Designing a nanobody against a Saccharibacillus LpdD-like protein

How can one binder satisfy a surface where charged side chains, nonpolar helix faces and exposed loop backbone lie side by side? That is the problem posed by this site on the LpdD-like chaperone-like domain-containing protein from Saccharibacillus. All structures and binding outcomes here are computed, and none has been measured.

Target sequence: MARTYTYHSDAAQKEIVVERRDVGRDTLLIVTGGAAHIGAVSTAYMERGEVRVQTCVVPGHREQVLSEPAARRAARLLRRTVTVAMGIHYDGLTRAQIDEISAVVQRKIGERLEEPKN

Starting nanobody: QVQLVESGGGLVQAGGSLRLSCAVSGRTFSDYDVGWFRQAPGKEREFVATIDVKYGITLYADSVKGRFTISRDTAKNMVFLQMNSLKIEDTALYYCAVAQSYIGIRLYDPNAYDYWGQGTQVTVSS

The predicted pose of the binder on its target:
Amino acid sequence: MARTYTYHSDAAQKEIVVERRDVGRDTLLIVTGGAAHIGAVSTAYMERGEVRVQTCVVPGHREQVLSEPAARRAARLLRRTVTVAMGIHYDGLTRAQIDEISAVVQRKIGERLEEPKN
Amino acid sequence: QVQLVESGGGLVQAGGSLRLSCAVSGRTFSDYDVGWFRQAPGKEREFVATIDVKYGITLYADSVKGRFTISRDTAKNMVFLQMNSLKIEDTALYYCAVAQSYIGIRLYDPNAYDYWGQGTQVTVSS
């Protein structure tokens, strides 16, 4: 049953949520907004001194546009395995609103990566 | 800048097949989706199918599942829509479209797409 999830710039500051959970020495980031779900999952890890990323995309979704670079960035900063699970959906988005959502997501992920404790 | 050219439309009798092509130019073959939409006279534009070019992940509208197949040729920067078992209600102007930047909106929604072709007509006769 579908609810309408209308985007509002003030709401993005409160409704886009980045949760950080430690999994032993590794990290899970859960990123949601609007109608929360999972549209893509990206896992980045260290291999032979380089970061590698693997992604699973749910059909009809494009969260990997942000989850892949976020996972890569987080693994570089933390020097550990990081999974980013991302699901963001709002109804009736314009191009400008989509750009704004992307910027908020990137900023909030950065903020969670810089926090000393979850 | 991305440019899209559809081809392969035409007149076909019910039960027949057509293959549409979408030539994508003006960019390297990378992480984007190509979708097909259609619009019959007096109706709203309708999602048909989409393919994630990097991963090959597909989604189909229920009305075309099992009859239509979307595929890609990465070497030629082309996406195809194979349409089998065509029905009169498949008659429409068919558009291809590219999504590369958008999140937060589903690929069955036309607003997810950055660039659109001009369309190719498919007419199915009895």

Numbering runs sequentially along each chain, without an antibody scheme. Each candidate is made from and compared with the working design, the best so far. Replacements are always in the binder.

1. Q100W and G104T alter CDR3, where the backbone of Q100 hydrogen-bonds to target R62 and that of G104 to the backbone of target Y90. Is the pair deleterious to predicted binding? Result: Yes, deleterious. No reliable bound arrangement emerges. Added bulk may disturb the loop, but neither replacement can be blamed alone.

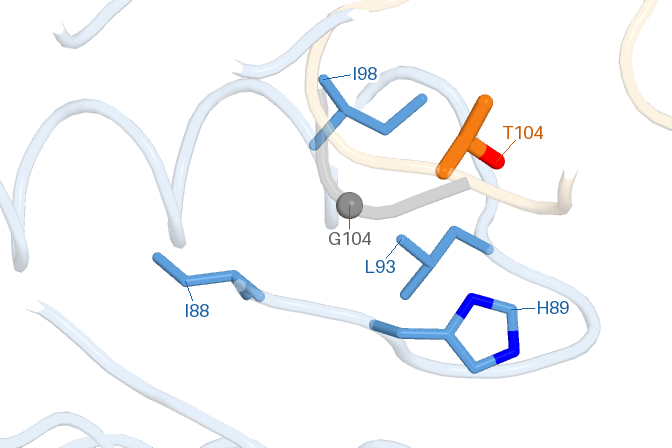
G104T beside target I88, H89, L93 and I98, with the old side chain gray, the new one orange and target residues blue. These views use one predicted model apiece and draw its polar contacts as dashes; a bond that most other predictions lack is treated as absent in the text.

2. G104Y puts a large ring on the glycine that bonds to target Y90. Is this candidate expected to bind less or more avidly than the working design? Result: About equally avidly, so it is not kept. The tyrosine lies against target L66, I88, L93, I98 and I101 and hydrogen-bonds to target S102. The backbone bond to Y90 disappears, possibly offsetting those gains.

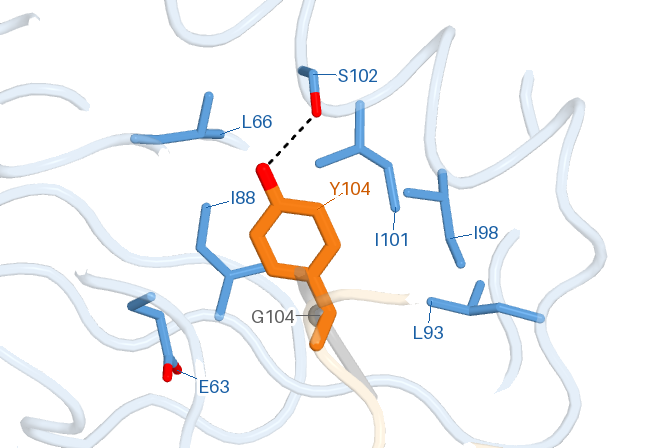
G104Y among target L66, I88, L93, I98, I101 and S102.

3. A99M, S101G, I105V and R106Y all fall in CDR3. A99 and S101 graze target R62, I105 rests on target L93, and R106 lies against target H37, H61 and H89, hydrogen-bonding to the last. Which direction does the modelled affinity move? Result: Sharply downward. The complex cannot be placed with confidence. Losing the arginine's histidine contacts is a plausible cause, though it is not isolated.

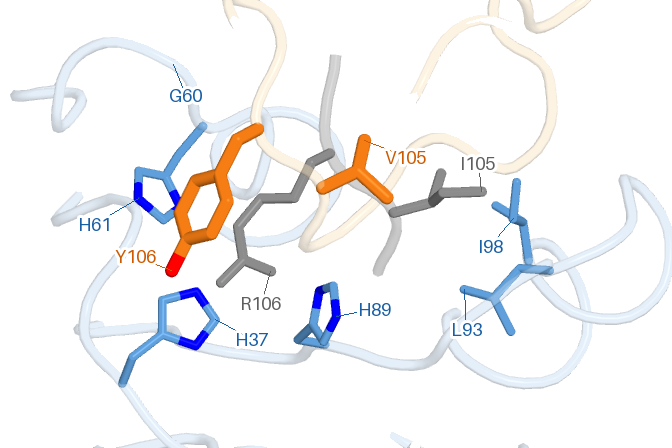
R106Y and I105V near target H37, H61, H89 and L93.

4. Y55R changes a CDR2 tyrosine that rests on target V57 and hydrogen-bonds to target E68. True or false: this candidate is predicted to bind less tightly than the working design. Result: False; it is predicted to bind more tightly, and Y55R is carried forward. The arginine keeps the contact with V57 and forms a salt bridge with E68. Its long stem probably substitutes for the ring, while its charge better suits the carboxylate.

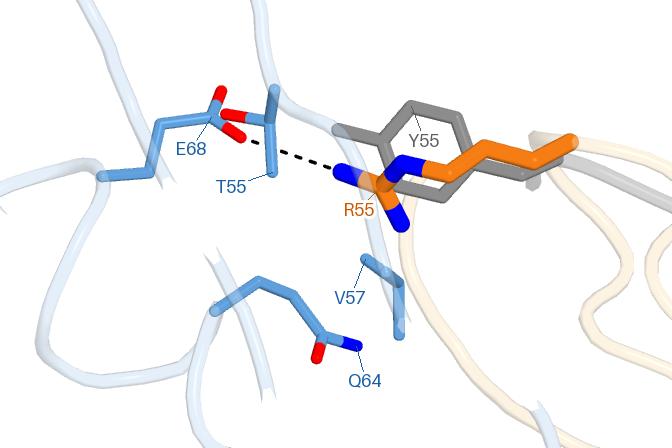
Y55R with target T55, V57, Q64 and E68.

5. S101F enlarges a CDR3 serine that only brushes target R62 and V65. Is it deleterious to computed binding? Result: No, it is neutral, and the serine stays. The phenylalanine also only brushes those residues, so it probably buries little surface. A hydrogen bond from binder Y102 to target R95 brings no evident benefit.

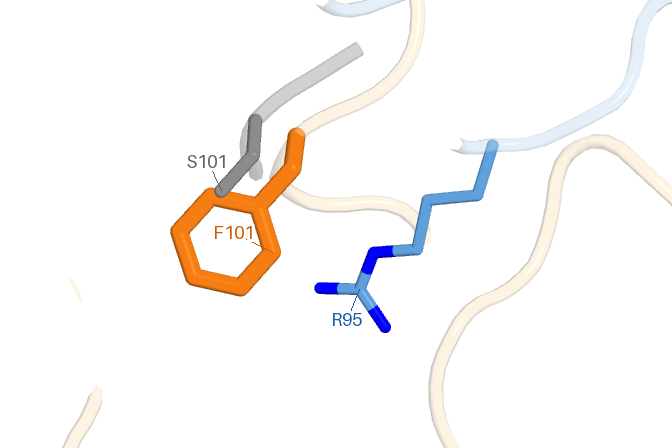
S101F beside target R95.

6. A99S and D114E alter opposite ends of CDR3, where A99 grazes target R62 and D114 forms a salt bridge with target R95. Is binding expected to be less or more avid? Result: Less avid. S99 hydrogen-bonds to R62, but E114 makes a backbone hydrogen bond to R95 instead of the salt bridge, and binder N111 loses its bond to that arginine. Those losses may outweigh the gain.

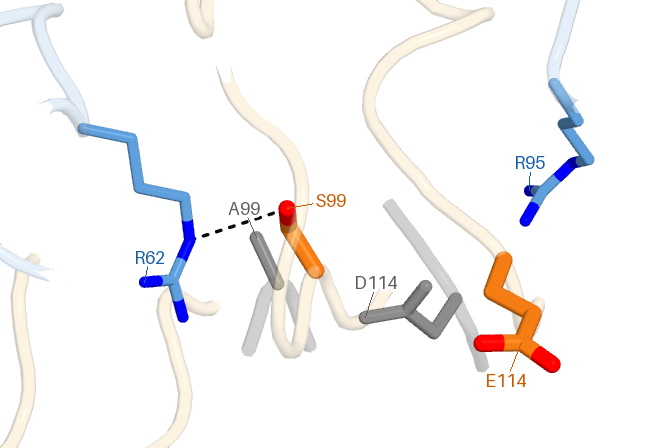
D114E and A99S with target R62 and R95.

7. G104Y and I105G come together, replacing the glycine bonded to target Y90 and an isoleucine that now only skims target L93 and I98. Which direction does the predicted affinity move? Result: Upward, and both join the working design. Y104 nestles among target I88, L93, I98 and I101 and hydrogen-bonds to target S102, this time keeping the backbone bond to Y90. Since G104Y alone is neutral, the neighboring glycine may give the loop freedom to seat the ring without sacrificing that bond.

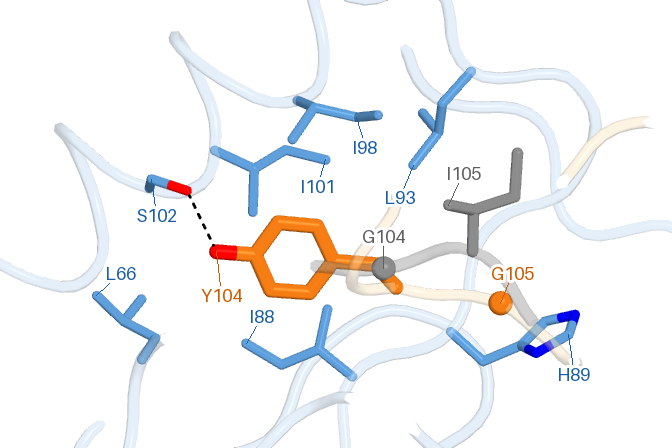
G104Y and I105G among target I88, H89, L93, I98, I101 and S102.

8. Y102P, I103P, Y104G and R106P remodel CDR3. Y102 touches target R62 and I98, I103 touches target V65 and I98, Y104 fills the nonpolar pocket, and R106 meets the target histidines. True or false: the modelled binding becomes less tight. Result: True. The prolines find contacts, but G104 leaves the pocket nearly untouched and P106 retains only target H89. Lost packing and a stiffened backbone could both contribute.

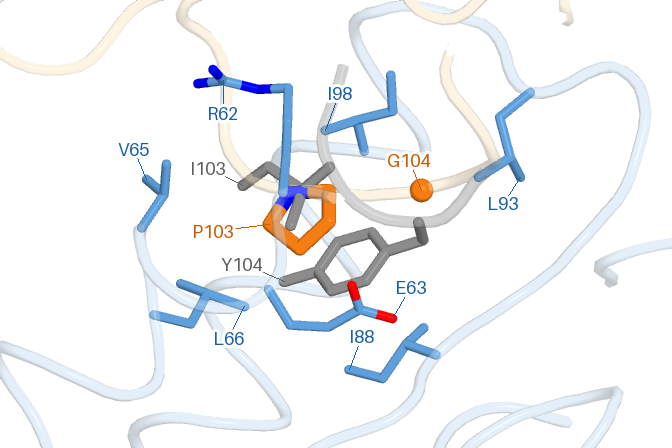
Y104G and I103P near target R62, E63, V65, L66, L93 and I98.

9. Y32A and D33N in CDR1 accompany R106G and L107G in CDR3. Y32 grazes target R62, D33 forms a salt bridge with it, R106 lies along the target histidines, and L107 covers target G60 and R62. Is this set deleterious to predicted binding? Result: Yes, severely. No dependable binding geometry is found. Removing a charge pair and so much packing together probably leaves too little support.

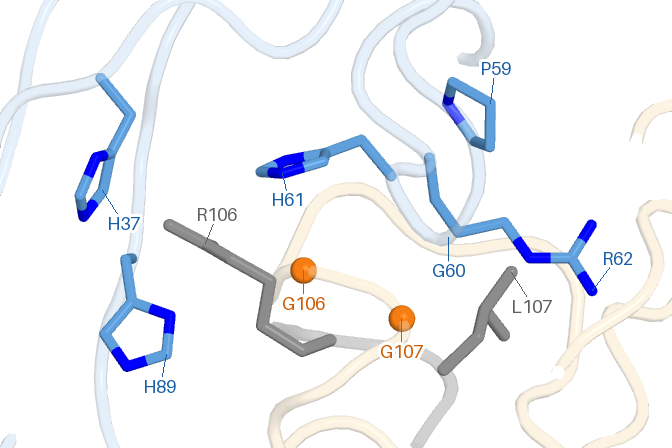
R106G and L107G with target H37, G60, H61, R62 and H89.

10. Y102Q replaces a CDR3 tyrosine that leans on target I98 and bonds through its backbone to target R62. Is this candidate computed to bind less or more avidly? Result: More avidly, and it becomes the working design. The glutamine hydrogen-bonds to the backbone of R62 and lies against target V65 and I98. A slimmer polar side chain appears to fit here better than a ring.

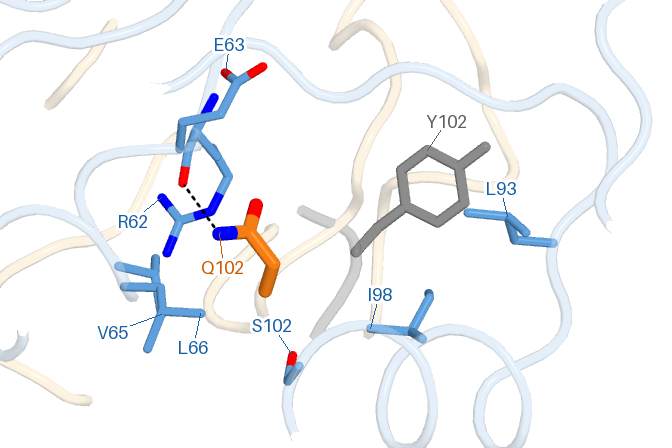
Y102Q near target R62, V65 and I98.

11. S101F now replaces a serine that hydrogen-bonds to target R95 and, through its backbone, to target R62. Which direction does the expected affinity move? Result: Nowhere; it stays about level, and the working design stands. The ring settles against R95, while the serine's bonds and the salt bridge from binder D114 to R95 vanish. The exchange seems roughly even.

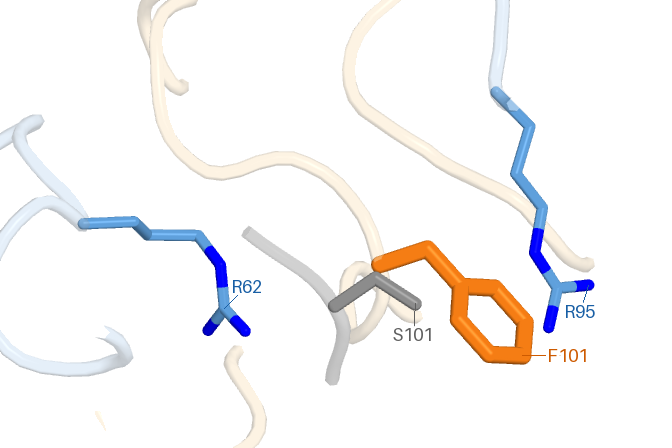
S101F with target R62 and R95.

12. D52N and I57V in CDR2 accompany S101F and Q102N in CDR3. D52 skims target V57, I57 rests on target V57 and P59, S101 bonds to target R62 and R95, and Q102 touches target R62, V65 and I98. True or false: predicted binding is less tight. Result: False; it is predicted to be tighter, and all four are kept. Binder N52 grazes target Q64, binder V57 keeps P59, F101 leans on R95, and N102 retains R62 and I98. Elsewhere, binder D31 gains target V65, R55 shifts onto target T55, and Y104 adds a bond to the backbone of target S102. The benefit may come from this general resettling, and no single replacement can claim it.

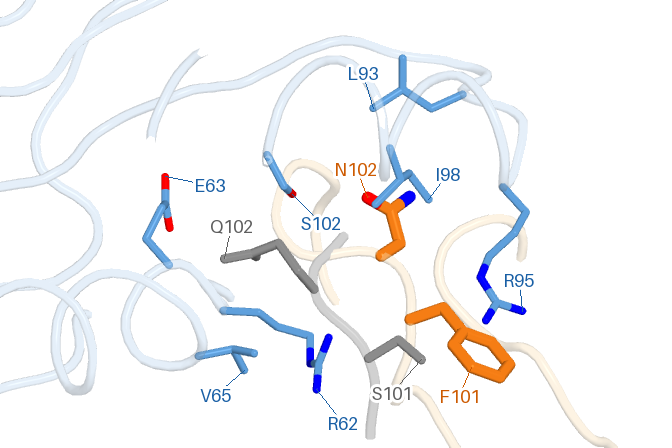
Q102N and S101F near target R62, V65, R95, I98 and S102.

13. Y104G removes the ring that sits among target I88, L93, I98 and I101 and bonds to target S102. Is it deleterious to modelled binding? Result: Yes, deleterious. Backbone bonds to target H89 and Y90 survive, but the pocket contacts at this position disappear. That suggests the side chain itself contributes in this version of the loop.

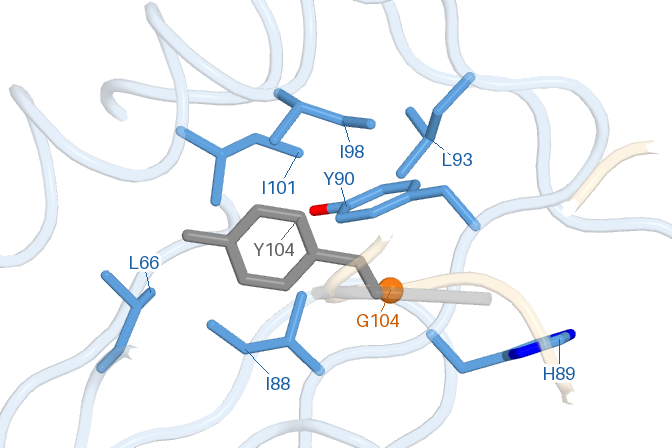
Y104G among target I88, H89, Y90, L93, I98 and I101.

14. Y104E puts a carboxylate in place of the same pocket-filling ring. Which direction does the computed affinity move? Result: Steeply downward. The glutamate contacts target H89 instead of the pocket, the backbone bond to target Y90 is lost, and binder R106 lets go of target H61. Burying a charge among nonpolar groups is costly, and avoiding that cost probably distorts the loop.

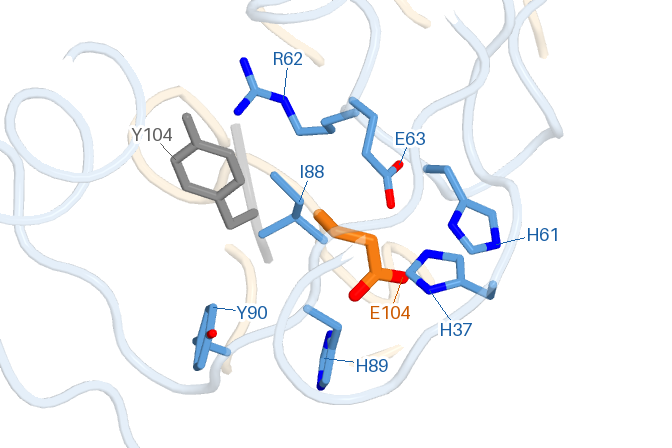
Y104E with target H37, H61, I88, H89 and Y90.

15. Q100W and I103D replace a glutamine whose backbone bonds to target R62 and an isoleucine lying on target E63 and V65. Is binding predicted to be less or more avid? Result: Far less avid. W100 finds no consistent partner, D103 merely grazes R62, and binder D31 loses its hold on R62 and V65. An acid near E63 may be repelled, although the tryptophan could also be responsible.

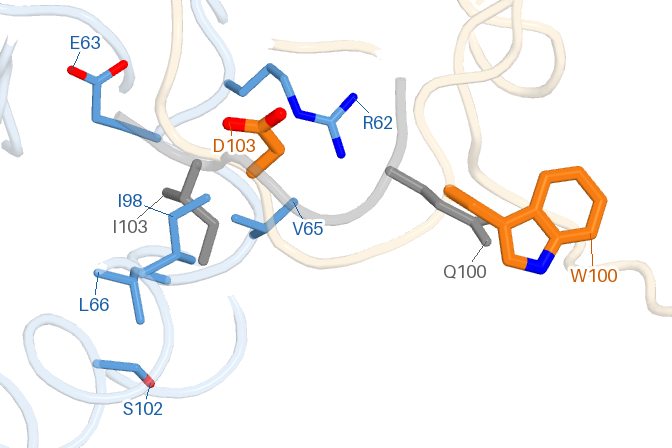
I103D and Q100W near target R62, E63, V65 and L66.

16. A99D adds a charge to a CDR3 residue whose backbone bonds to target R62. True or false: this candidate is expected to bind less tightly. Result: True, its predicted binding is weaker. D99 forms a salt bridge with R62, but binder Q100 loses its backbone bond to that arginine. Because binder D33 already pairs with R62, another acid may not repay the cost of shedding its water.

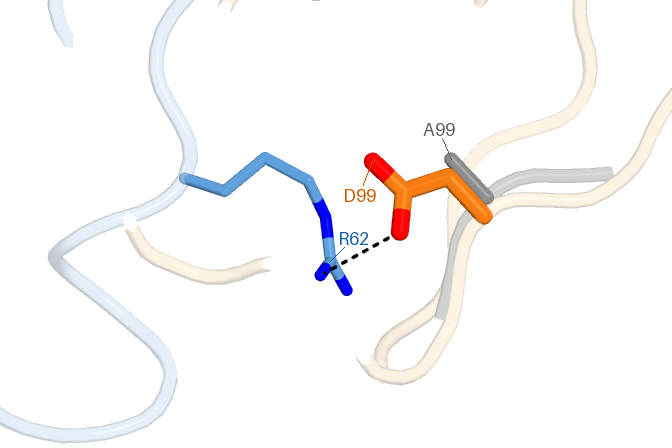
A99D beside target R62.

17. D31N, R55H, A99D and I103H span all three CDRs. D31 contacts target R62, Q64 and V65, R55 pairs with target E68, A99 bonds to target R62, and I103 rests on target E63 and V65. Is this set deleterious to predicted binding? Result: Yes, strongly. No trustworthy arrangement emerges, so contacts cannot explain the drop. A99D is unfavorable alone, and losing the arginine's charge may add to the harm.

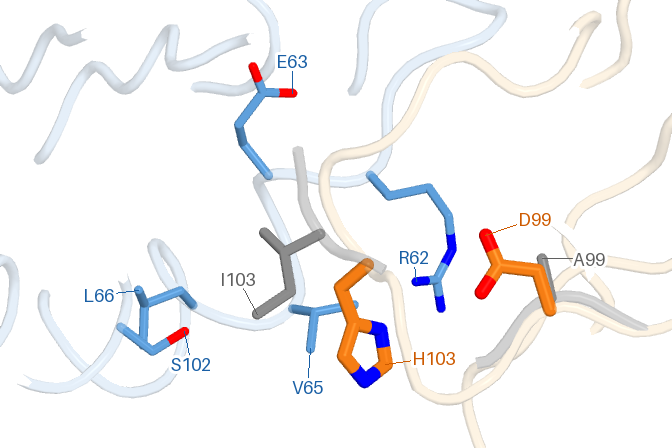
I103H and A99D, laid onto the earlier design's pose, near target R62, E63, V65, L66 and S102.

The best design overall is candidate 12, which carries D52N, Y55R, I57V, S101F, Y102N, G104Y and I105G. It is predicted to bind far better than the starting nanobody, and its interface is modelled with confidence.

Final nanobody: QVQLVESGGGLVQAGGSLRLSCAVSGRTFSDYDVGWFRQAPGKEREFVATINVKRGVTLYADSVKGRFTISRDTAKNMVFLQMNSLKIEDTALYYCAVAQFNIYGRLYDPNAYDYWGQGTQVTVSS

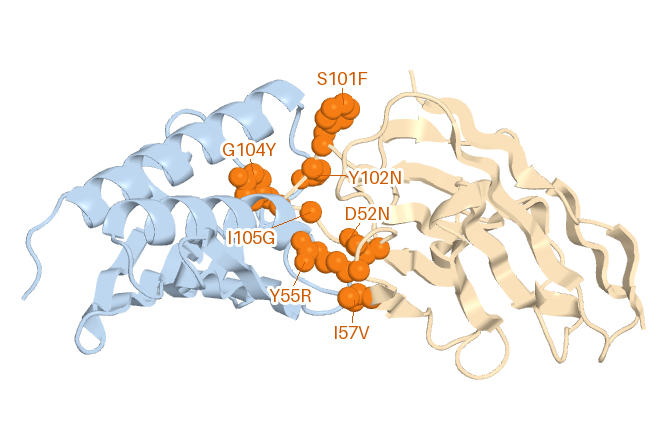
The final complex, with the target pale blue, the binder pale orange and side chains that differ from the start as orange spheres.

The predictions favor an interface carried mainly by CDR3. Tyrosine at binder position 104, with glycine at 105, fills the pocket of target I88, L93, I98 and I101 and bonds to target S102 while preserving the backbone bond to target Y90. Position 102 suits a modest amide, whereas 101 accepts serine or phenylalanine. In CDR2, arginine at 55 joins K54 in pairing with target E68.

The favored designs also retain binder D33 and L107 against target R62, a nonpolar I103 on target V65, and R106 along the target histidines, although these are only ever replaced in groups. The predictions argue against emptying the pocket, placing an acid at 104 or 99, and combinations that load CDR3 with prolines or put tryptophan at 100. Here a new side-chain contact seems most useful when the loop's existing backbone hydrogen bonds survive it.